Peptide deformylase, here from a Planctomycetota bacterium, is the enzyme that removes the formyl group from the start of newly made bacterial proteins. The chain studied may be one domain of the full protein.

Target sequence: MPVDPSTLAVVTYPAPILRTRSTPVEGITDEVRAVALRMIELMFASDGIGLAANQVGLPWRLFVAHVPASDDPDDPRSPESDTPTATGAPTVYINPVLSDPERDLTPMEEGCLSLPEIHGEVRRPSQITITALDLQGRRFTQRGAGLLARCWQHEVDHLEGVLILDRMTPASRLRNRARVRDLEDGAQGRPS

The binder is a nanobody, a single antibody domain that contacts its target mainly through three loops, CDR1, CDR2 and CDR3.

Starting binder sequence: QVQLQESGGGLVQAGGSLKLSCTASGLLSSFYAVGWFRQIARKKREFVASISRRSGSTNYLDSVKGRFIISRDDAKNTLYLQMNSLKPEDTAVYYCAAGSYNWGPRMSAFYQYWGQGTQVTVSS

Predicted starting complex, target first:
Amino acid sequence: MPVDPSTLAVVTYPAPILRTRSTPVEGITDEVRAVALRMIELMFASDGIGLAANQVGLPWRLFVAHVPASDDPDDPRSPESDTPTATGAPTVYINPVLSDPERDLTPMEEGCLSLPEIHGEVRRPSQITITALDLQGRRFTQRGAGLLARCWQHEVDHLEGVLILDRMTPASRLRNRARVRDLEDGAQGRPS
Amino acid sequence: QVQLQESGGGLVQAGGSLKLSCTASGLLSSFYAVGWFRQIARKKREFVASISRRSGSTNYLDSVKGRFIISRDDAKNTLYLQMNSLKPEDTAVYYCAAGSYNWGPRMSAFYQYWGQGTQVTVSS
């Protein structure tokens, strides 16, 4: 049965799909295109810059992202360059593969639409290459940096069933411990 | 377009207190996060504090934690920063900011709307 995009909603931790490794999309059908477009809508409605299919309950190797450009001199981001730091428009990544990560890790605080009110410091490579299919089935390869590169790594983690809960620093884990417990307890329906 | 307006800045002796206010032409509760940043001349804006719209979860710069208290009054559509035990190194222009993204409440890049700033000067 085809997925009805109108039924999709962002799922929250500890929903089991968030811990499931996604499987490749084998054909870029009208269903895949409609789901990708709906995911873009959900991402924007939920204040996100990225959203993986796992986060809408689908075990598909697909994510969407829009990392906004910024003219802020303290944090400039641009879609224009050989190593962009932003997207020019909402972008769909089908069957993405990351390669050639920069060796040094940089810290940045991340959030997740499936982990409401949880933010933590995560160390990741500051540059990386992504190879994926677009909605026309065309393969593309792009090197990116900064927030764009970080967003790609965050979203590809979702496709592996990895959450920032697994990656954040010990200090961030401690800071978020109570909120994580609340999410887990709420899903089990067991009052304290 | 949301317009933000800070007030409450001024000159204070070290050890003293100030309370900053920020009002907006649109609902602050419509943003994922609202917060305060500060800028010392010729330096990048530095995160000070933020508060989220739903849970009231707060974040603080480590050097102000325990001294500064961010709060929000949704009925008055006003964001506050209570600054206690002020030090000369707290001297800066303080900016109110509002942002719609759930990533990086400590990062200026995720705040789309900014006030004009209010000067806080702490004398020794």

Residues are numbered sequentially along each chain, not by an antibody scheme. The structures and the changes in binding described here are all a computational model's predictions; none has been observed in an experiment.

The site on the target mixes several chemistries. Acidic residues (D47, D75, E109, E117) lie near basic ones (R150, R175, R179), with H119 among them, while I49, L113 and L147 offer greasy surface. In the starting model, CDR2 faces D47 and E117, CDR1 reaches H119 through Y32, and CDR3 covers the rest. The starting binder is the first baseline, and each trial is compared with the best design so far.

## Trial 1: S57→Y + N102→S

It seems, from the prediction, that the S57→Y + N102→S variant binds the target less strongly than the baseline, which therefore stays in place. In the baseline, S57 in CDR2 makes only slight contact with the target's E117. N102 in CDR3 does more: its backbone hydrogen-bonds to the backbone of D47 and to H119, and it packs against L113. The model does not place the variant reliably, so the contacts cannot show which substitution is responsible.

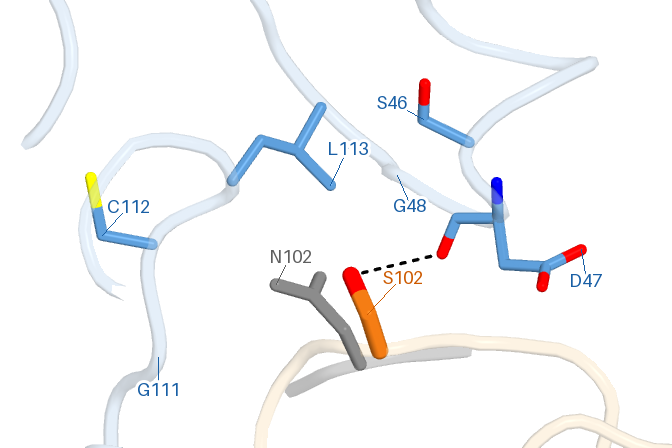
N102→S in CDR3, near target residues D47, G111 and L113, with the old side chain in gray, the new one in orange and the target's residues in blue. The close-ups each come from a single predicted structure, whose polar contacts are dashed; the description keeps to bonds found in a majority of the models.

## Trial 2: Y32→K + S55→K + M107→V + F110→Y

Introducing Y32→K + S55→K + M107→V + F110→Y into the binder is predicted to decrease its affinity for the target, and the baseline is kept. Y32 in CDR1 packs on H119 and hydrogen-bonds to it; S55 in CDR2 hydrogen-bonds to E117. In CDR3, M107 packs on M108 of the target, and F110 on I49 and L147. No dependable model of the variant's contacts is available, and with four changes made together the loss cannot be assigned to one of them.

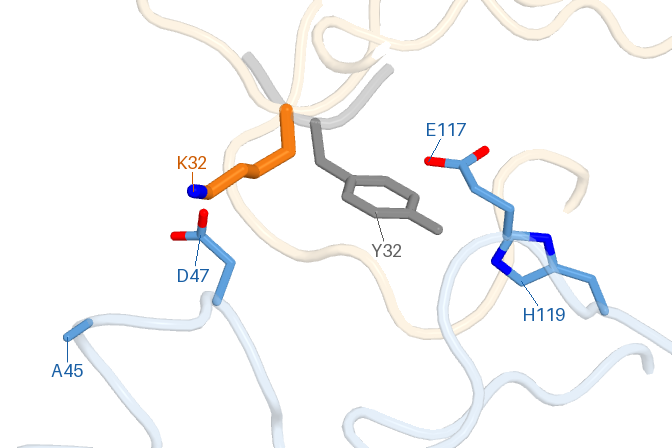
Y32→K in CDR1, near target residues D47, E117 and H119.

## Trial 3: S55→Y + Y101→K + G104→R + F110→A

Following S55→Y + Y101→K + G104→R + F110→A, predicted binding to the target is greatly reduced, so the baseline does not change. Here S55 again starts from its hydrogen bond to E117. In CDR3, Y101 packs on I49 and P68, G104 lies lightly against E109 and H119, and F110 covers I49 and L147. The variant's own contacts are uncertain. One plausible contribution is that alanine is too small to cover the greasy surface that F110 covered, but the other changes may matter as much.

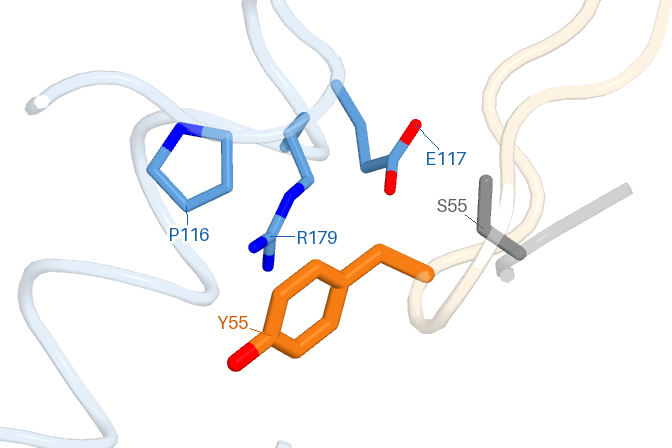
S55→Y in CDR2, near target residues P116, E117 and R179.

## Trial 4: S57→Y + P105→I

The binder with S57→Y + P105→I is predicted to be a far stronger hit than the baseline, and it becomes the new baseline. In CDR2, S57 had scarcely met E117; Y57 packs on both E117 and R179. In CDR3, P105 had packed on E109 and H119; I105 keeps the H119 contact and adds a hydrogen bond from its backbone to E109. The larger side chain at 57 probably helps by covering more of the target, though the trial does not separate its effect from that of I105.

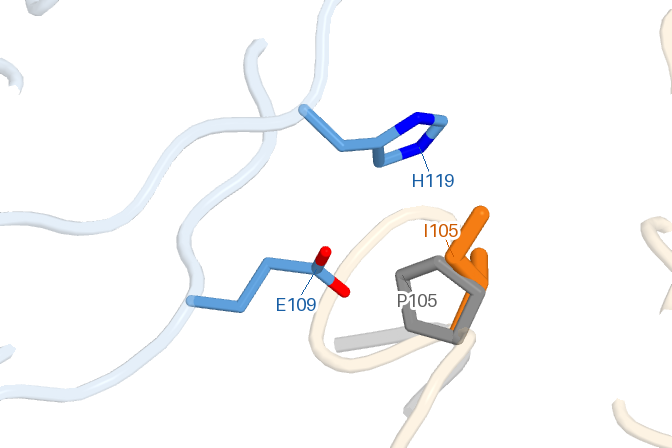
P105→I in CDR3, near target residues E109 and H119.

## Trial 5: S30→R + Y57→S

It seems, on the model's evidence, that the S30→R + Y57→S variant binds the target less strongly than the baseline, so Y57 stays. Position 30, in CDR1, has no steady contact with the target as either serine or arginine. At position 57, in CDR2, the packing on E117 and R179 shrinks to a slight touch on E117. The loss of the tyrosine's contacts is therefore the likelier cause.

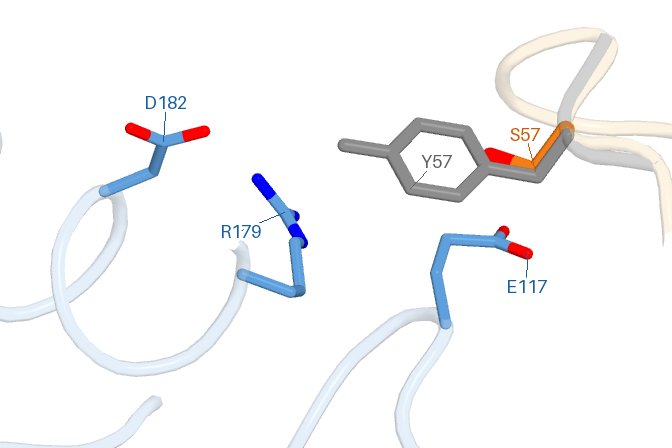
Y57→S in CDR2, near target residues E117, R179 and D182.

## Trial 6: Y101→I + R106→Y

Introducing Y101→I + R106→Y into the binder is predicted to leave its affinity for the target about the same, and the baseline is not replaced. Both positions are in CDR3. Y101 packs on I49 and P68, while I101 keeps only I49. R106 forms a salt bridge with E109 but also sits close to R175, which carries the same charge. Y106 gives up the salt bridge, keeps the backbone hydrogen bond to E109, and packs on E109, H119 and R175. The gains and losses may roughly cancel.

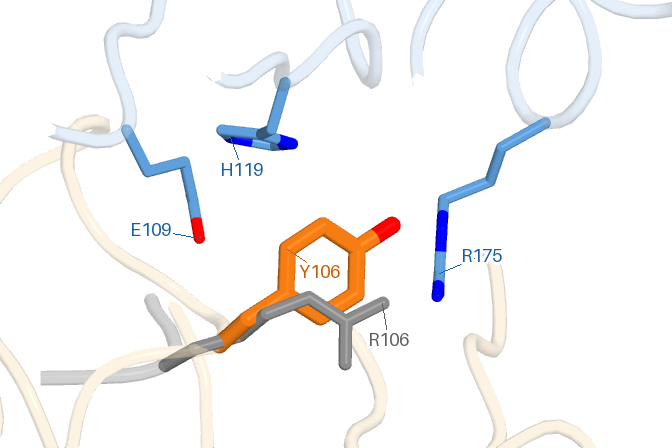
R106→Y in CDR3, near target residues E109, H119 and R175.

## Trial 7: R106→Q + S108→N

Following R106→Q + S108→N, predicted binding to the target is greatly reduced, and the baseline stands. In CDR3, R106 pairs with the acidic E109, and S108 hydrogen-bonds to D72. Glutamine is uncharged and cannot form that salt bridge. Yet tyrosine cannot either, and it was tolerated here in Trial 6, so the missing charge is not a sufficient explanation. The variant's contacts are not modelled reliably enough to supply a better one.

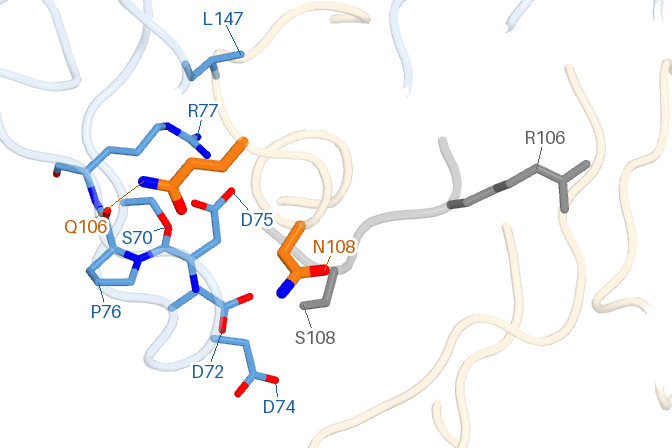
R106→Q and S108→N in CDR3, laid onto the baseline's pose near target residues D72, D74 and R77.

## Trial 8: R53→L + I105→H

The binder with R53→L + I105→H is predicted to be a far weaker hit than the baseline, which remains in use. In CDR2, R53 forms a salt bridge with D47. In CDR3, I105 packs on H119 while its backbone hydrogen-bonds to E109. Leucine has no charge with which to pair with D47, which may account for part of the loss. The variant's pose is too uncertain to show what H105 does.

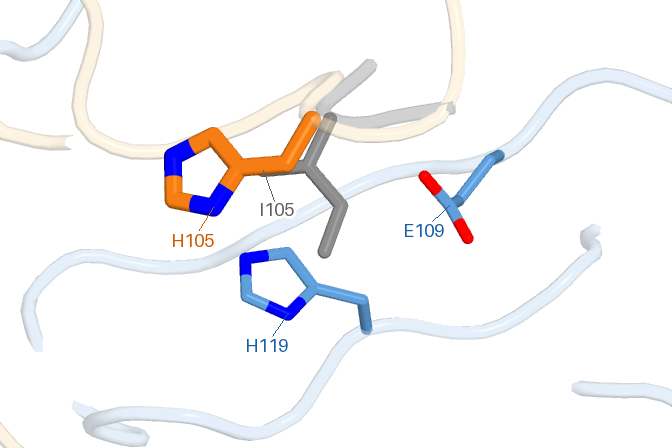
I105→H in CDR3, laid onto the baseline's pose near target residues E109 and H119.

## Trial 9: S52→N + M107→Y

It seems, by prediction, that the S52→N + M107→Y variant binds the target far less strongly than the baseline, so neither change is kept. S52 in CDR2 hydrogen-bonds to E117, and M107 in CDR3 packs on the target's M108. Asparagine is still polar and tyrosine can still pack, so the side chains' general character does not explain the size of the drop. Nor does the model, which gives no trustworthy contacts for the variant.

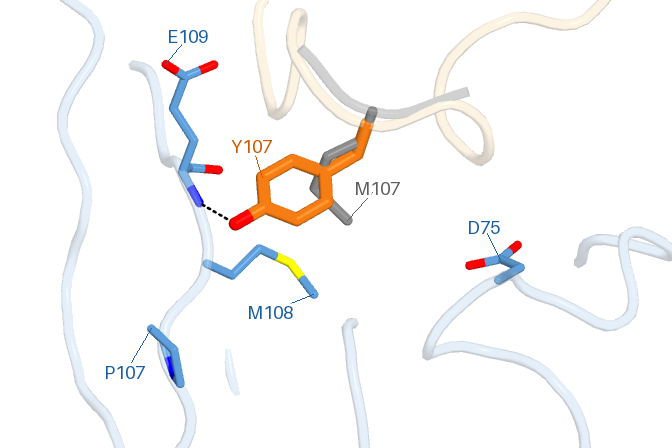
M107→Y in CDR3, near target residues D75, M108 and E109.

## Trial 10: S52→Y + Y101→I

Introducing S52→Y + Y101→I into the binder is predicted to increase its affinity for the target, and the variant becomes the new baseline. In CDR2, S52 had one hydrogen bond to E117; Y52 packs on E117 and H119 and hydrogen-bonds to H119. In CDR3, I101 touches D47 and I49 only lightly. Nearby, Y32 gains contacts with E117, while R53 loses its salt bridge with D47. Since Y101→I accompanied no clear change in Trial 6, the broad aromatic side chain at 52 is the likelier source of the gain.

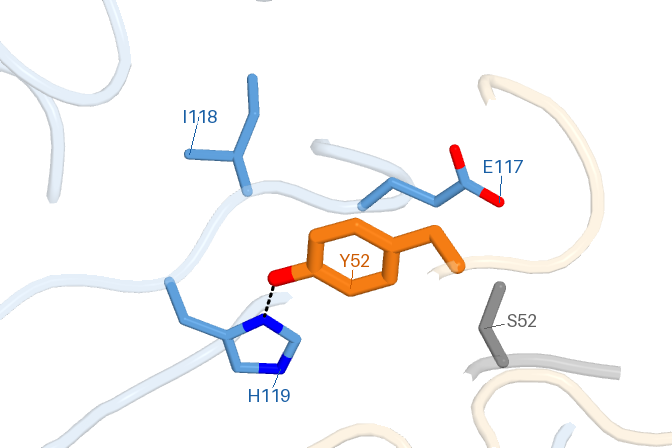
S52→Y in CDR2, near target residues E117, I118 and H119.

## Trial 11: W103→Y + A109→K

Following W103→Y + A109→K, predicted binding to the target is greatly reduced, and the baseline is retained. W103, in CDR3, packs on I49, E110, L147, R150 and H154, and its side chain hydrogen-bonds to the backbone of E109. Y103 loses that bond and the contacts with R150 and H154. K109 gains a salt bridge with D75 but loses a backbone hydrogen bond to R77. The whole pose also shifts. The smaller ring of tyrosine probably fills this part of the site less well, and the new salt bridge does not make up the difference.

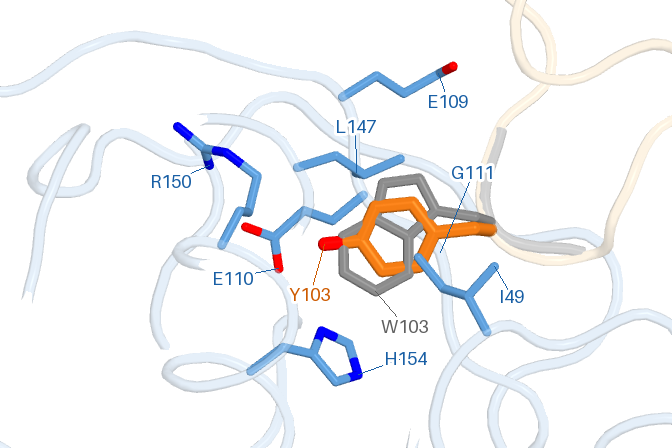
W103→Y in CDR3, near target residues I49, E109, L147, R150 and H154.

## Trial 12: Y52→F + R54→S + N102→S + R106→Y

The binder with Y52→F + R54→S + N102→S + R106→Y is predicted to be a stronger hit than the baseline, and all four changes are carried forward. In CDR2, F52 keeps the packing on E117 and H119 but loses the hydrogen bond to H119, while S54 preserves the backbone hydrogen bond to E117 that R54 made. In CDR3, S102 keeps its backbone pairing with D47 and its packing on L113, and its side chain adds a hydrogen bond to the backbone of D47. Y106 hydrogen-bonds to R175, where R106 had placed a like charge. Relief of that repulsion may contribute, but the four effects are not separated.

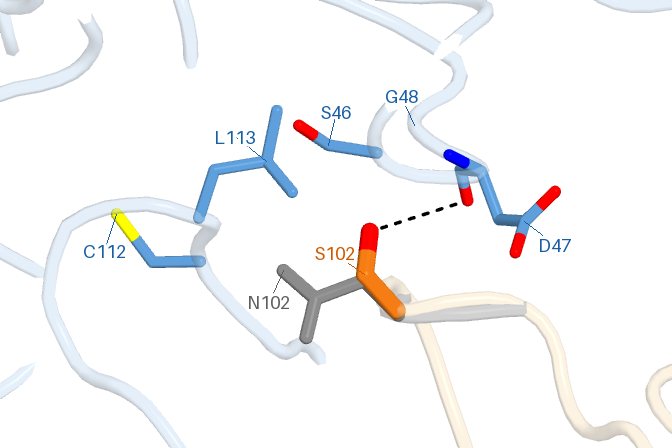
N102→S in CDR3, near target residues D47, G48 and L113.

## Trial 13: F52→Y + I105→P

It seems, from the computed ranking, that the F52→Y + I105→P variant binds the target far less strongly than the baseline, which is unchanged. In CDR2, Y52 regains the hydrogen bond to H119 and keeps its packing. In CDR3, P105 packs on E109 and H119 but loses the backbone hydrogen bond to E109 that I105 made. That loss is the more likely cause, since position 52 only gains contacts.

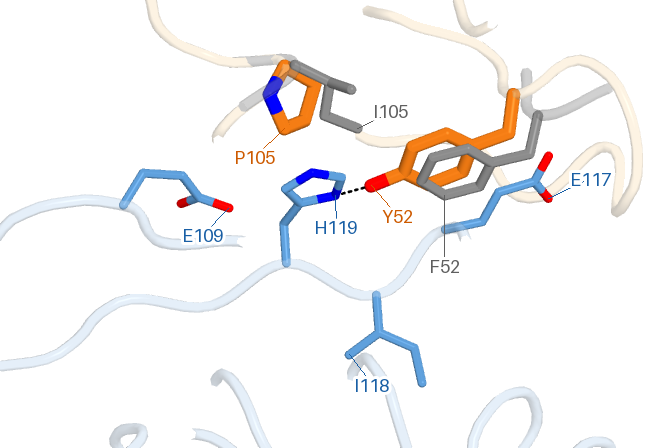
F52→Y in CDR2 and I105→P in CDR3, near target residues E109, E117 and H119.

## Trial 14: S54→R + Y57→S + S102→N + I105→P

Introducing S54→R + Y57→S + S102→N + I105→P into the binder is predicted to decrease its affinity for the target greatly, so the baseline holds. In CDR2, R54 loses the backbone bond to E117, and S57 gives up the tyrosine's packing on A178 and R179 and its hydrogen bond to D182. In CDR3, N102 loses the side-chain bond to the backbone of D47, and P105 the backbone bond to E109. M107 gains contacts with M108 and E109, evidently too little to compensate. The combined loss of contacts fits the result, without ranking the four changes.

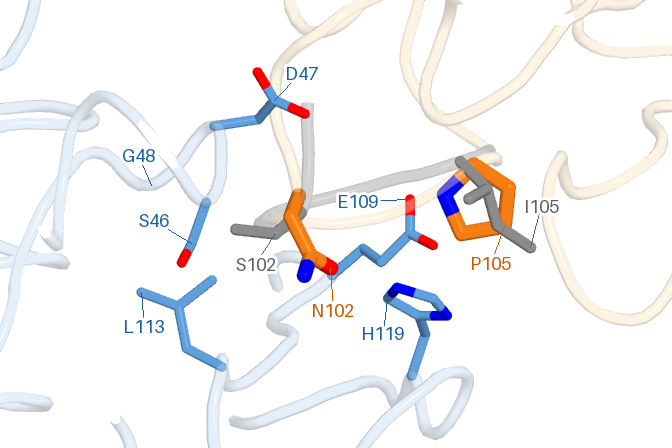
S102→N and I105→P in CDR3, near target residues D47, E109, L113 and H119.

## Trial 15: G104→D + F110→W

Following G104→D + F110→W, predicted binding to the target is greatly reduced, and the baseline remains. In CDR3, G104 rests lightly near E109 and H119, and F110 packs on P76 and L147. Both substitutions add bulk, which these spots may not accommodate; G104→R, also larger, was part of a much weaker variant in Trial 3. The variant's pose is too uncertain to test the idea.

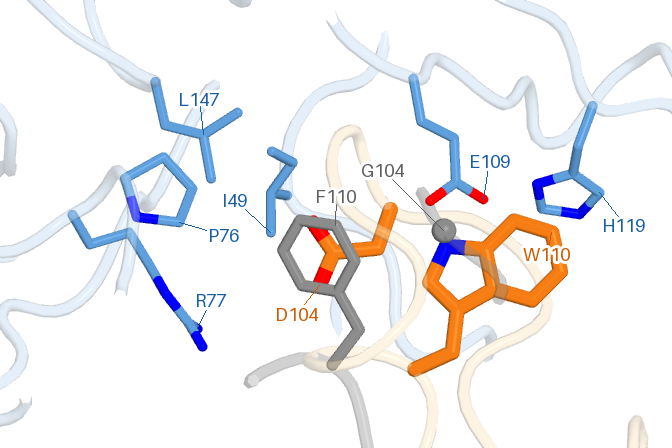
G104→D and F110→W in CDR3, laid onto the baseline's pose near target residues P76, E109, H119 and L147.

## Trial 16: F52→Y + S55→G

The binder with F52→Y + S55→G is predicted to be a stronger hit than the baseline, and it replaces it. Both positions are in CDR2. Y52 keeps the packing on E117 and H119 and adds side-chain hydrogen bonds to H119 and to the backbone of E117. G55 gives up serine's hydrogen bonds to E117 and its packing on R179. Around them, Y57 gains contacts with E117 and R53 regains its salt bridge with D47, while Y32 loses its hydrogen bonds and its contact with E117. The polar group that tyrosine adds at 52 probably helps, though the effect of G55 is not isolated.

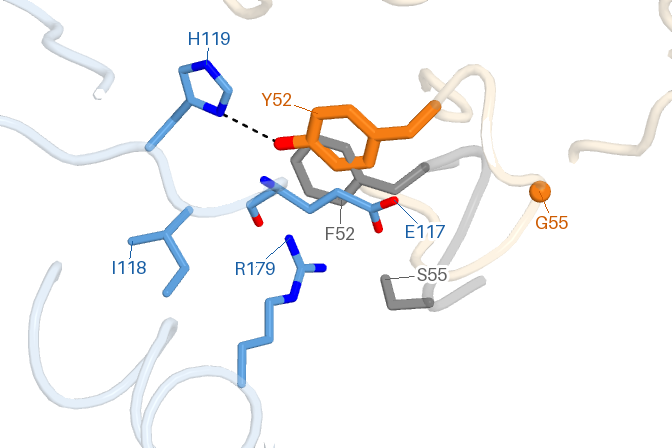
F52→Y and S55→G in CDR2, near target residues E117, H119 and R179.

## The final design

The variant from Trial 16 is the overall best, and is predicted to bind far more strongly than the starting binder.

Final binder sequence: QVQLQESGGGLVQAGGSLKLSCTASGLLSSFYAVGWFRQIARKKREFVASIYRSGGYTNYLDSVKGRFIISRDDAKNTLYLQMNSLKPEDTAVYYCAAGSISWGIYMSAFYQYWGQGTQVTVSS

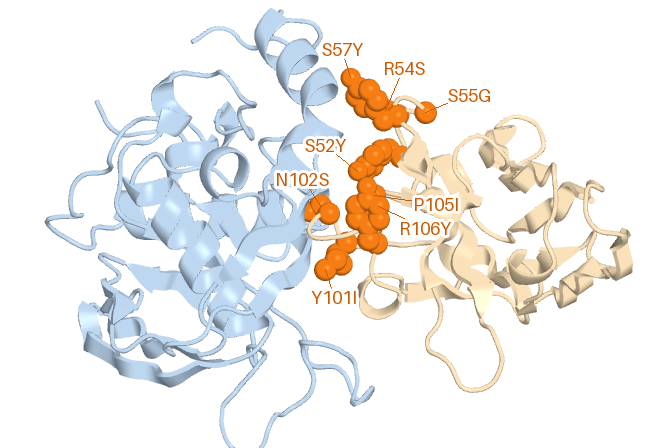
The whole final complex, with the target in pale blue, the binder in pale orange, and the side chains that differ from the start shown as orange spheres.

## What this target wants from a binder

The predictions favor a CDR2 that lays aromatic side chains across E117 and H119. Position 52 does well with tyrosine or phenylalanine, and the value of tyrosine's extra hydroxyl is not settled. Position 57 favors tyrosine, which reaches E117, R179 and D182; both later returns to serine came with weaker predicted binding. At 55, lysine and tyrosine appeared only in weaker variants, while glycine appeared in a stronger one, which hints at a preference for small residues. R53 can pair with D47, although one improved design lacked that salt bridge.

In CDR3, the predictions favor tryptophan at 103, deep among I49, L147, R150 and H154, and isoleucine at 105, whose backbone bonds to E109. Proline or histidine at 105 came with large losses, always alongside other changes. Tyrosine at 106 suits the mixed charges of E109 and R175, whereas glutamine did not fare well. Serine at 102 appeared in both weaker and stronger variants, so its value seems to depend on its surroundings.

Some positions are best left alone on this evidence: every variant that altered Y32, G104, M107 or F110 was predicted to be weaker, though never through that change by itself. The broader caution is that a new salt bridge or hydrogen bond does not repay the loss of well-placed packing and backbone contacts.